User: A charged aspartate stands out among the alanines and leucines of a mostly helical site on the target, a co-chaperone DjlA N-terminal domain-containing protein from Candidatus Sumerlaeota. The binder is a nanobody, and both chains are numbered sequentially.

Target: MDNTTRKLVKLLQFTPDQIYHLFCLALCLTWADGAVSQKEGETLTRLGFGLGLSPEDIQALTENAESAIRETSLADVIAFSLASLKKSLTPEQMSGAKEILRFVAKSDREVPPNEKALLELIEELWKD

Starting nanobody: QVQLQESGGGLVQPGGSLRLSCAASGRTSNTLATSWFRQAPGKEREFVATAFKTPDLKFYADSVQGRFTVSRDNAKNTVYLQMNSLKPEDTAVYYCAILEIDDSDDTFRYWGQGTQVTVSS

This is the structural model for those sequences.
Amino acid sequence: MDNTTRKLVKLLQFTPDQIYHLFCLALCLTWADGAVSQKEGETLTRLGFGLGLSPEDIQALTENAESAIRETSLADVIAFSLASLKKSLTPEQMSGAKEILRFVAKSDREVPPNEKALLELIEELWKD
Amino acid sequence: QVQLQESGGGLVQPGGSLRLSCAASGRTSNTLATSWFRQAPGKEREFVATAFKTPDLKFYADSVQGRFTVSRDNAKNTVYLQMNSLKPEDTAVYYCAILEIDDSDDTFRYWGQGTQVTVSS
């Protein structure tokens, strides 16, 4: 995430519920290729810090998102989180959320095939 | 508006194979994904596999990775679960479910009736 994008995201003032759903989508992206890499875990932590979260809050959000995926499915979490965000995000917040997800998807320089396909699905569902 | 019919369950010995089918009828244009779940007696329902409609992405629970394969035949509106190297712990009622998202971003989930799989010597 470049410096200009970080400043913009900070100014967007996402609510706690919006942050939770962003973490859910981000976690789904990192799980798209099976196992979360160390770099992907670091990327989620950096995302949380950029949003102004403490390490304890980042851990709690990640654990809650992991539980949601295991208790339902990756598809259910994507659908519910997208629906919630589309209903609550302003156009400026939506643009920032999309940049956040692109940052997460590019965490190790080369976007894995499943992660790229899943990001494209999320962006297509977000049109409107 | 979507009806689901599972088939293919039965009794099989450990190490055996079964193929489950989930045939969808009615309107399927809003389908995001079809998933398989299972519920063993006295346990919570658990996720098994997901097949997204578009793009063609597939995800599996750790407990079935490498043994189960989900596939989709869009022409027949049918999703299959090929279960190989079956173990007694795979014994459960298997359910398919379709997850829809409509033009208003409302989500709907439709469940099949379930089909019993029993792995026993």

How do they meet?

Reply: The structures and binding effects here are presumably reasonable guesses from a prediction model, and none is measured. That aspartate, the target's D76, forms a salt bridge with R109 in the nanobody's CDR3. CDR2 covers a hydrophobic stretch including target L74, A75, L118 and L121, while framework residues F37 and F47 rest on target T72 and S73. This design is the first template against which candidates are compared.

User: What happens with D105W and D106W in CDR3?

Reply: This candidate is expected to be a weaker binder, so the template stays. D105 has a salt bridge to target K86, while D106 has no stable partner. Neither tryptophan can be placed reliably. Two such large rings may be hard to fit side by side, but their effects cannot be separated.

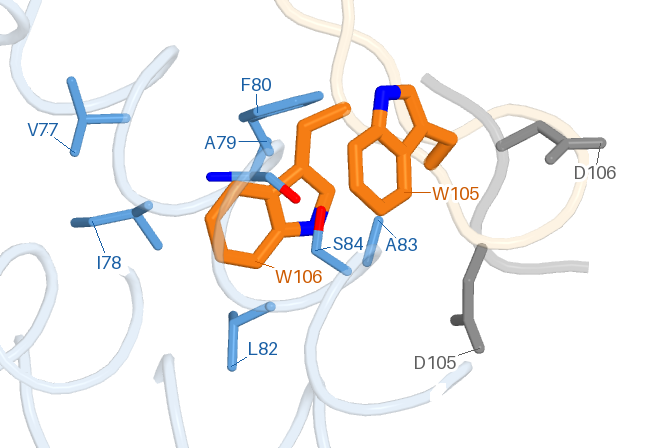
D105W and D106W are laid onto the earlier pose near target A79, F80 and A83, with old side chains gray, new ones orange and target residues blue. Here and below, any dashes link polar atoms that lie close in one sampled model; some don't hold up in repeat predictions, and the text doesn't count them.

User: And P55M in CDR2 with I101F in CDR3?

Reply: The calculation disfavors the pair, and it is dropped. P55 lies against target A117 and L121, and I101 only grazes target L125. The replacements have no dependable modelled position, so contacts cannot show which is responsible.

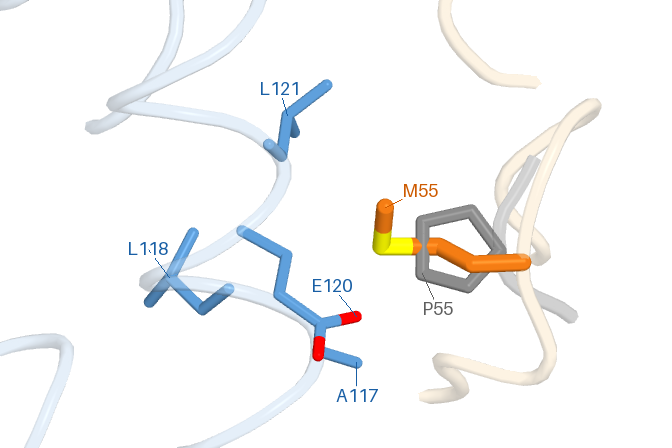
P55M is shown with target A117, L118, E120 and L121.

User: What about S35N in CDR1 with D105Y?

Reply: Predicted binding is greatly improved, and this becomes the template. S35 hardly reaches target S73, whereas N35 hydrogen-bonds to it. Y105 gives up the K86 salt bridge but removes a negative charge near target D128. Its ring nestles against target A83, K86, K87 and L125, with a backbone hydrogen bond to K87 and a hydrogen bond to the backbone of L125. The lysines' long hydrocarbon stems plausibly suit an aromatic ring. Binder L32 also gains contact with target A79. Neither mutation can take sole credit.

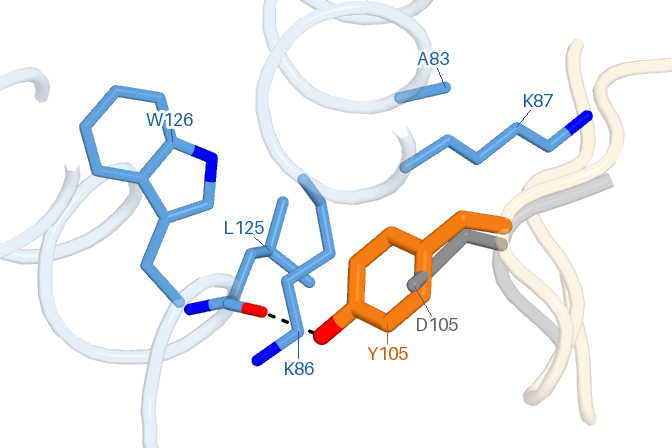
D105Y is shown with target A83, K86, K87, L125 and W126.

User: How does R109T in CDR3 fare?

Reply: Predicted binding is essentially unchanged, and the template keeps R109. The short threonine only skims target D76, so the lost salt bridge seems to contribute little on balance.

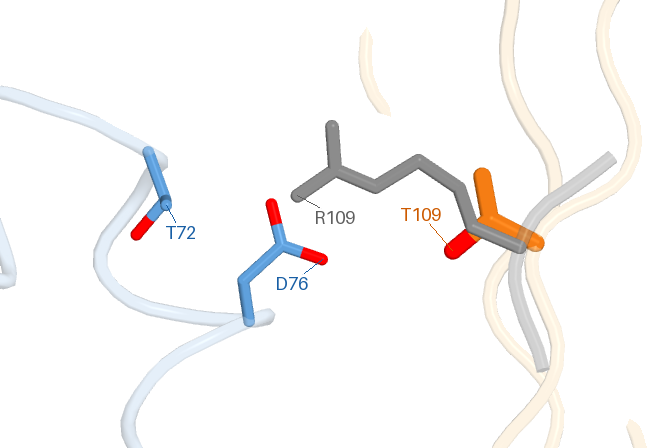
R109T is shown with target T72 and D76.

User: What does Y105F do?

Reply: It ranks about level with the template, which retains tyrosine. Phenylalanine keeps the same packing and the backbone bond to target K87, losing only the hydrogen bond to target L125. That suggests the hydroxyl is dispensable.

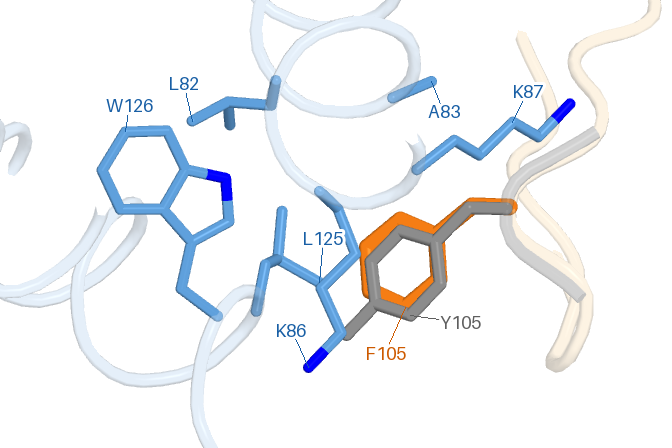
Y105F is shown with target A83, K86, K87 and L125.

User: What about T50M and F52L in CDR2?

Reply: Together they are predicted to diminish binding sharply, and are discarded. T50 just brushes target A75, while F52 spans target A75 and L121. The model cannot settle on a pose for the replacements. Leucine may cover that patch less well, or methionine may crowd it.

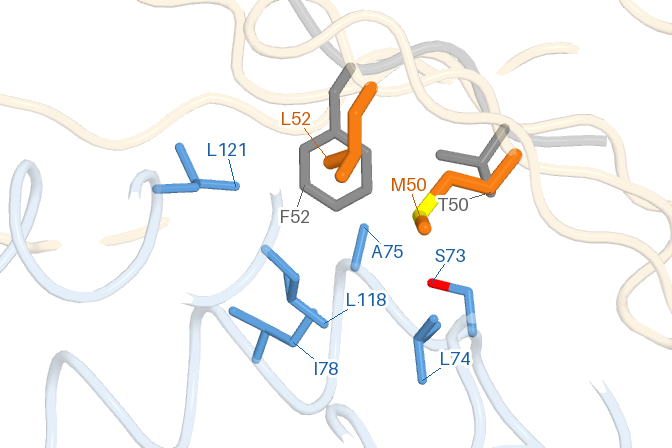
T50M and F52L are shown with target L74, A75, I78 and L121.

User: And A33F in CDR1?

Reply: This candidate is expected to be a stronger binder and becomes the template. Alanine scarcely meets target A75, but phenylalanine presses against both A75 and D76, probably filling spare room. Its neighbors adjust: N35 gains a hydrogen bond to target D76, T50 settles against A75, and L99 trades A75 for F80. Binder L32 loses contact with target A79 and L121.

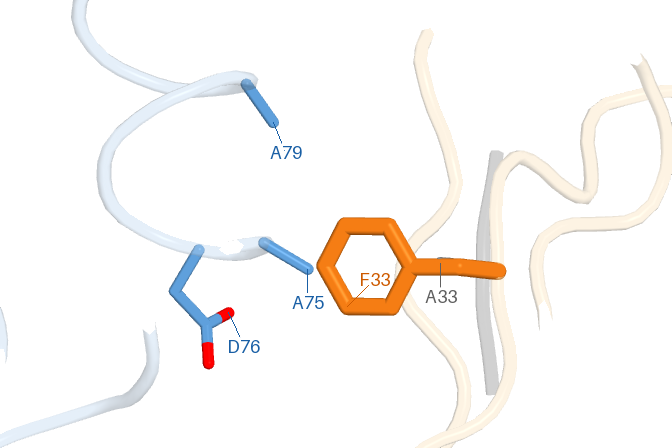
A33F is shown with target A75, D76 and A79.

User: What comes of P55V in CDR2?

Reply: The calculation favors it, so it is carried forward. Proline contacts target A117 and L121, whereas valine contacts E120 and L121. Binder T54 gains a hydrogen bond to target E124, the K58 backbone bonds to target N114, and L32 reaches target L125, though L99 leaves F80. Releasing proline's backbone constraint may let the loop settle better while keeping a compact hydrophobic group there.

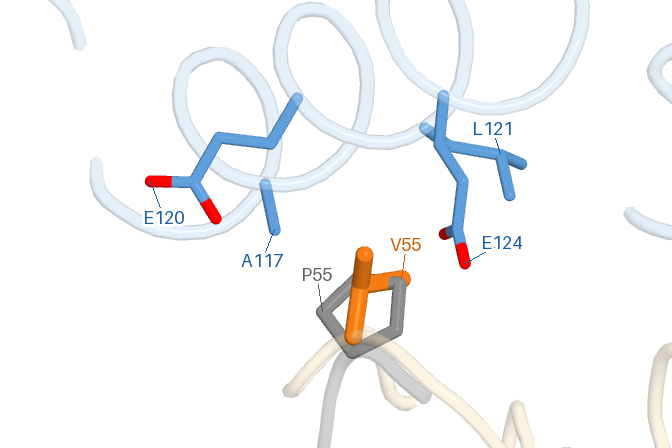
P55V is shown with target A117, E120, L121 and E124.

User: How about K58T, in the same loop?

Reply: Predicted binding holds steady, and K58 stays. Both residues bond to target N114 through their backbone, which probably explains why the side chain matters little.

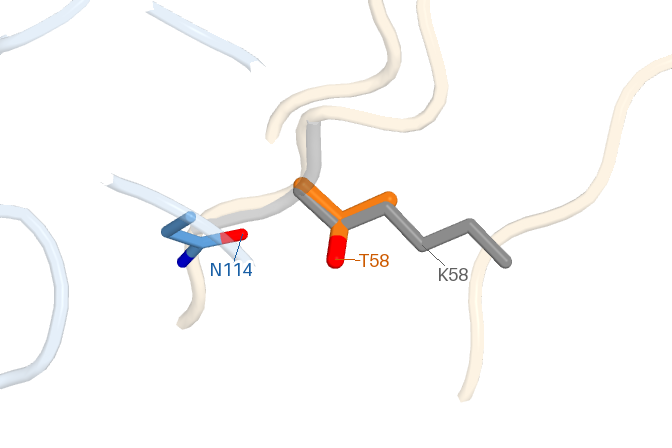
K58T is shown with target N114.

User: What is the effect of D106N in CDR3?

Reply: It ranks about the same and is not adopted. In the current template, D106 forms a salt bridge with target K87. Asparagine substitutes a neutral hydrogen bond, so the charge appears unnecessary.

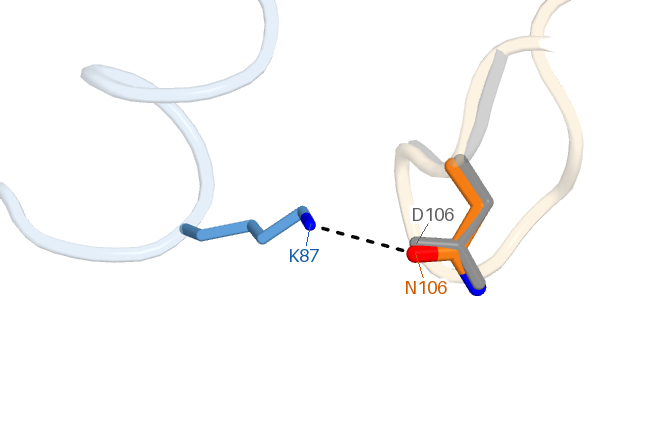
D106N is shown with target K87.

User: And F33G in CDR1 with T107M in CDR3?

Reply: Predicted binding is greatly reduced, so the template stands. Glycine gives up the ring's contacts with target A75 and D76, and the CDR2 hydrogen bonds to target E124 and N114 disappear. T107 has no lasting contact in this template, while methionine reaches target A79, F80 and A83. Given the A33F result, losing the ring is the likelier cause, though methionine may contribute.

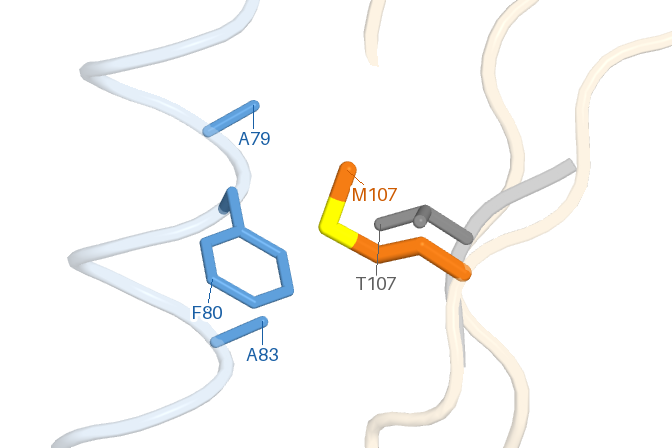
T107M is shown with target A79, F80 and A83.

User: What does L99N in CDR3 do?

Reply: The calculation has no real preference, and leucine remains. L99 by now only lightly touches target D76 and A79. Asparagine hydrogen-bonds to D76, but that may merely repay the cost of taking polar groups out of water.

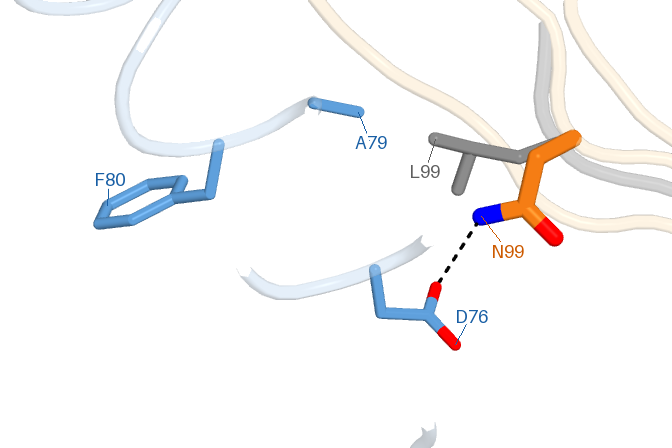
L99N is shown with target D76, A79 and F80.

User: What about D106S?

Reply: Predicted binding is about unchanged, and D106 is retained. Serine loses the salt bridge to target K87 and finds no stable partner. Together with D106N, this suggests the interface hardly depends on that pairing.

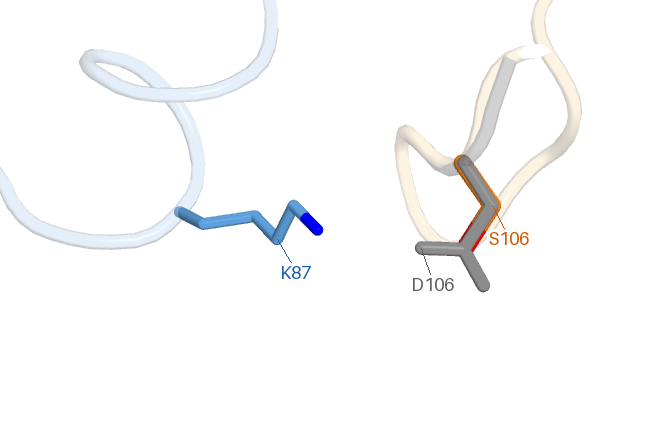
D106S is shown with target K87.

User: How do T54L in CDR2 and R109Y in CDR3 fare?

Reply: The candidate ranks alongside the template, and neither mutation is kept. L54 exchanges threonine's hydrogen bond to target E124 for hydrophobic contact with L121. Y109 replaces the D76 salt bridge with a hydrogen bond and packing against the same residue. Binder Y105 also regains contact with target L125, which had lapsed. Both swaps may be neutral, or they may offset each other.

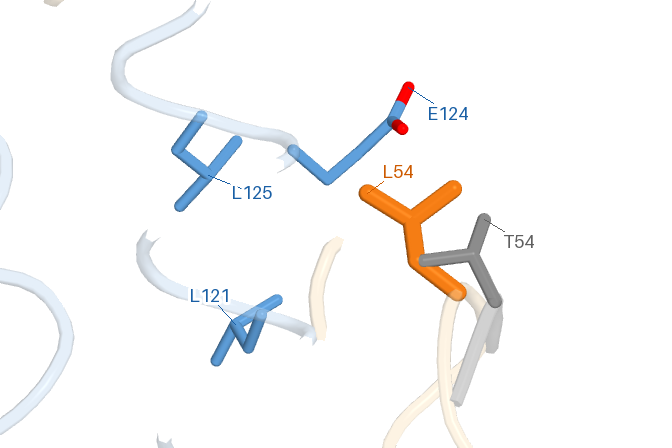
T54L is shown with target L121, E124 and L125.

User: And T107V?

Reply: It leaves predicted binding much as it is, so threonine stays. Valine is similar in size and only just reaches target A83, probably burying too little extra surface to matter.

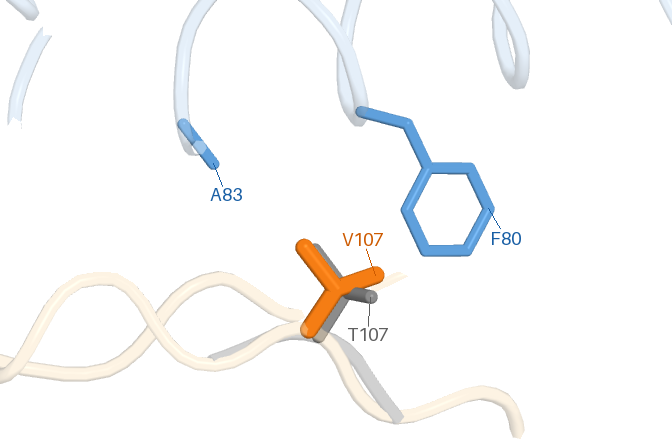
T107V is shown with target F80 and A83.

User: What happens with F59Y in CDR2?

Reply: It ranks lower and is set aside. F59 sits against target A32, L74, A75 and I78, and tyrosine keeps these contacts except A75. The added hydroxyl gains no hydrogen bond to the target and may shift the ring within this nonpolar patch.

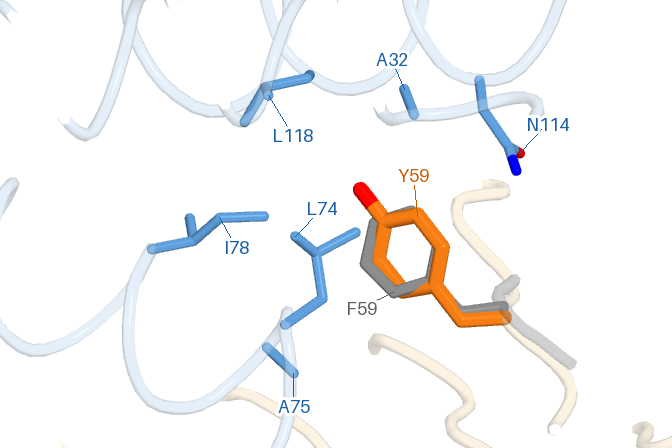
F59Y is shown with target A32, L74, A75 and I78.

User: Which design comes out best overall?

Reply: The template carrying A33F, S35N, P55V and D105Y. It is expected to be a much stronger binder than the start, and its interface is modelled with confidence.

Final nanobody: QVQLQESGGGLVQPGGSLRLSCAASGRTSNTLFTNWFRQAPGKEREFVATAFKTVDLKFYADSVQGRFTVSRDNAKNTVYLQMNSLKPEDTAVYYCAILEIDDSYDTFRYWGQGTQVTVSS

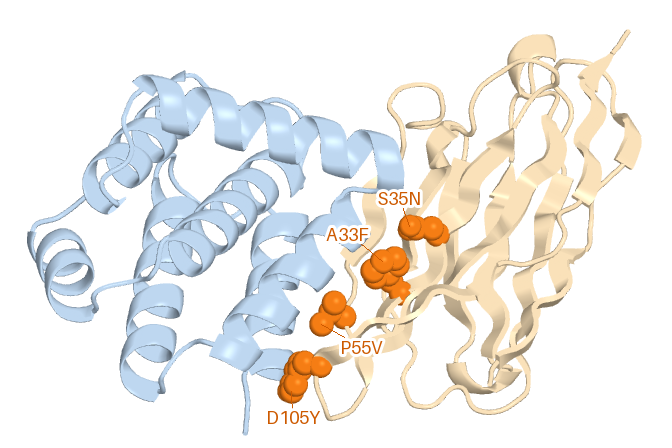
The whole final complex has the target in pale blue and the binder in pale orange, with side chains that differ from the start as orange spheres.

User: So what does this target want from a binder?

Reply: The predictions favor aromatic rings over its nonpolar helical surfaces. Binder F33 covers target A75 and D76, F52 spans A75 and L121, and F59 fills the patch around L74 and I78. At binder position 105, tyrosine or phenylalanine suits target A83, K86 and K87. Valine is favored over proline at 55, with nearby L57 covering target A117 and L118. N35 supplies hydrogen bonds to target S73 and D76, although its benefit is seen only together with Y105.

The salt bridges from binder positions 106 and 109 appear optional, and the single substitutions at 58, 99 and 107 make little predicted difference. The calculations argue against a hydroxyl on F59 and against the pairs D105W with D106W and P55M with I101F. They weigh most heavily against T50M with F52L and F33G with T107M, both of which remove a ring from target A75.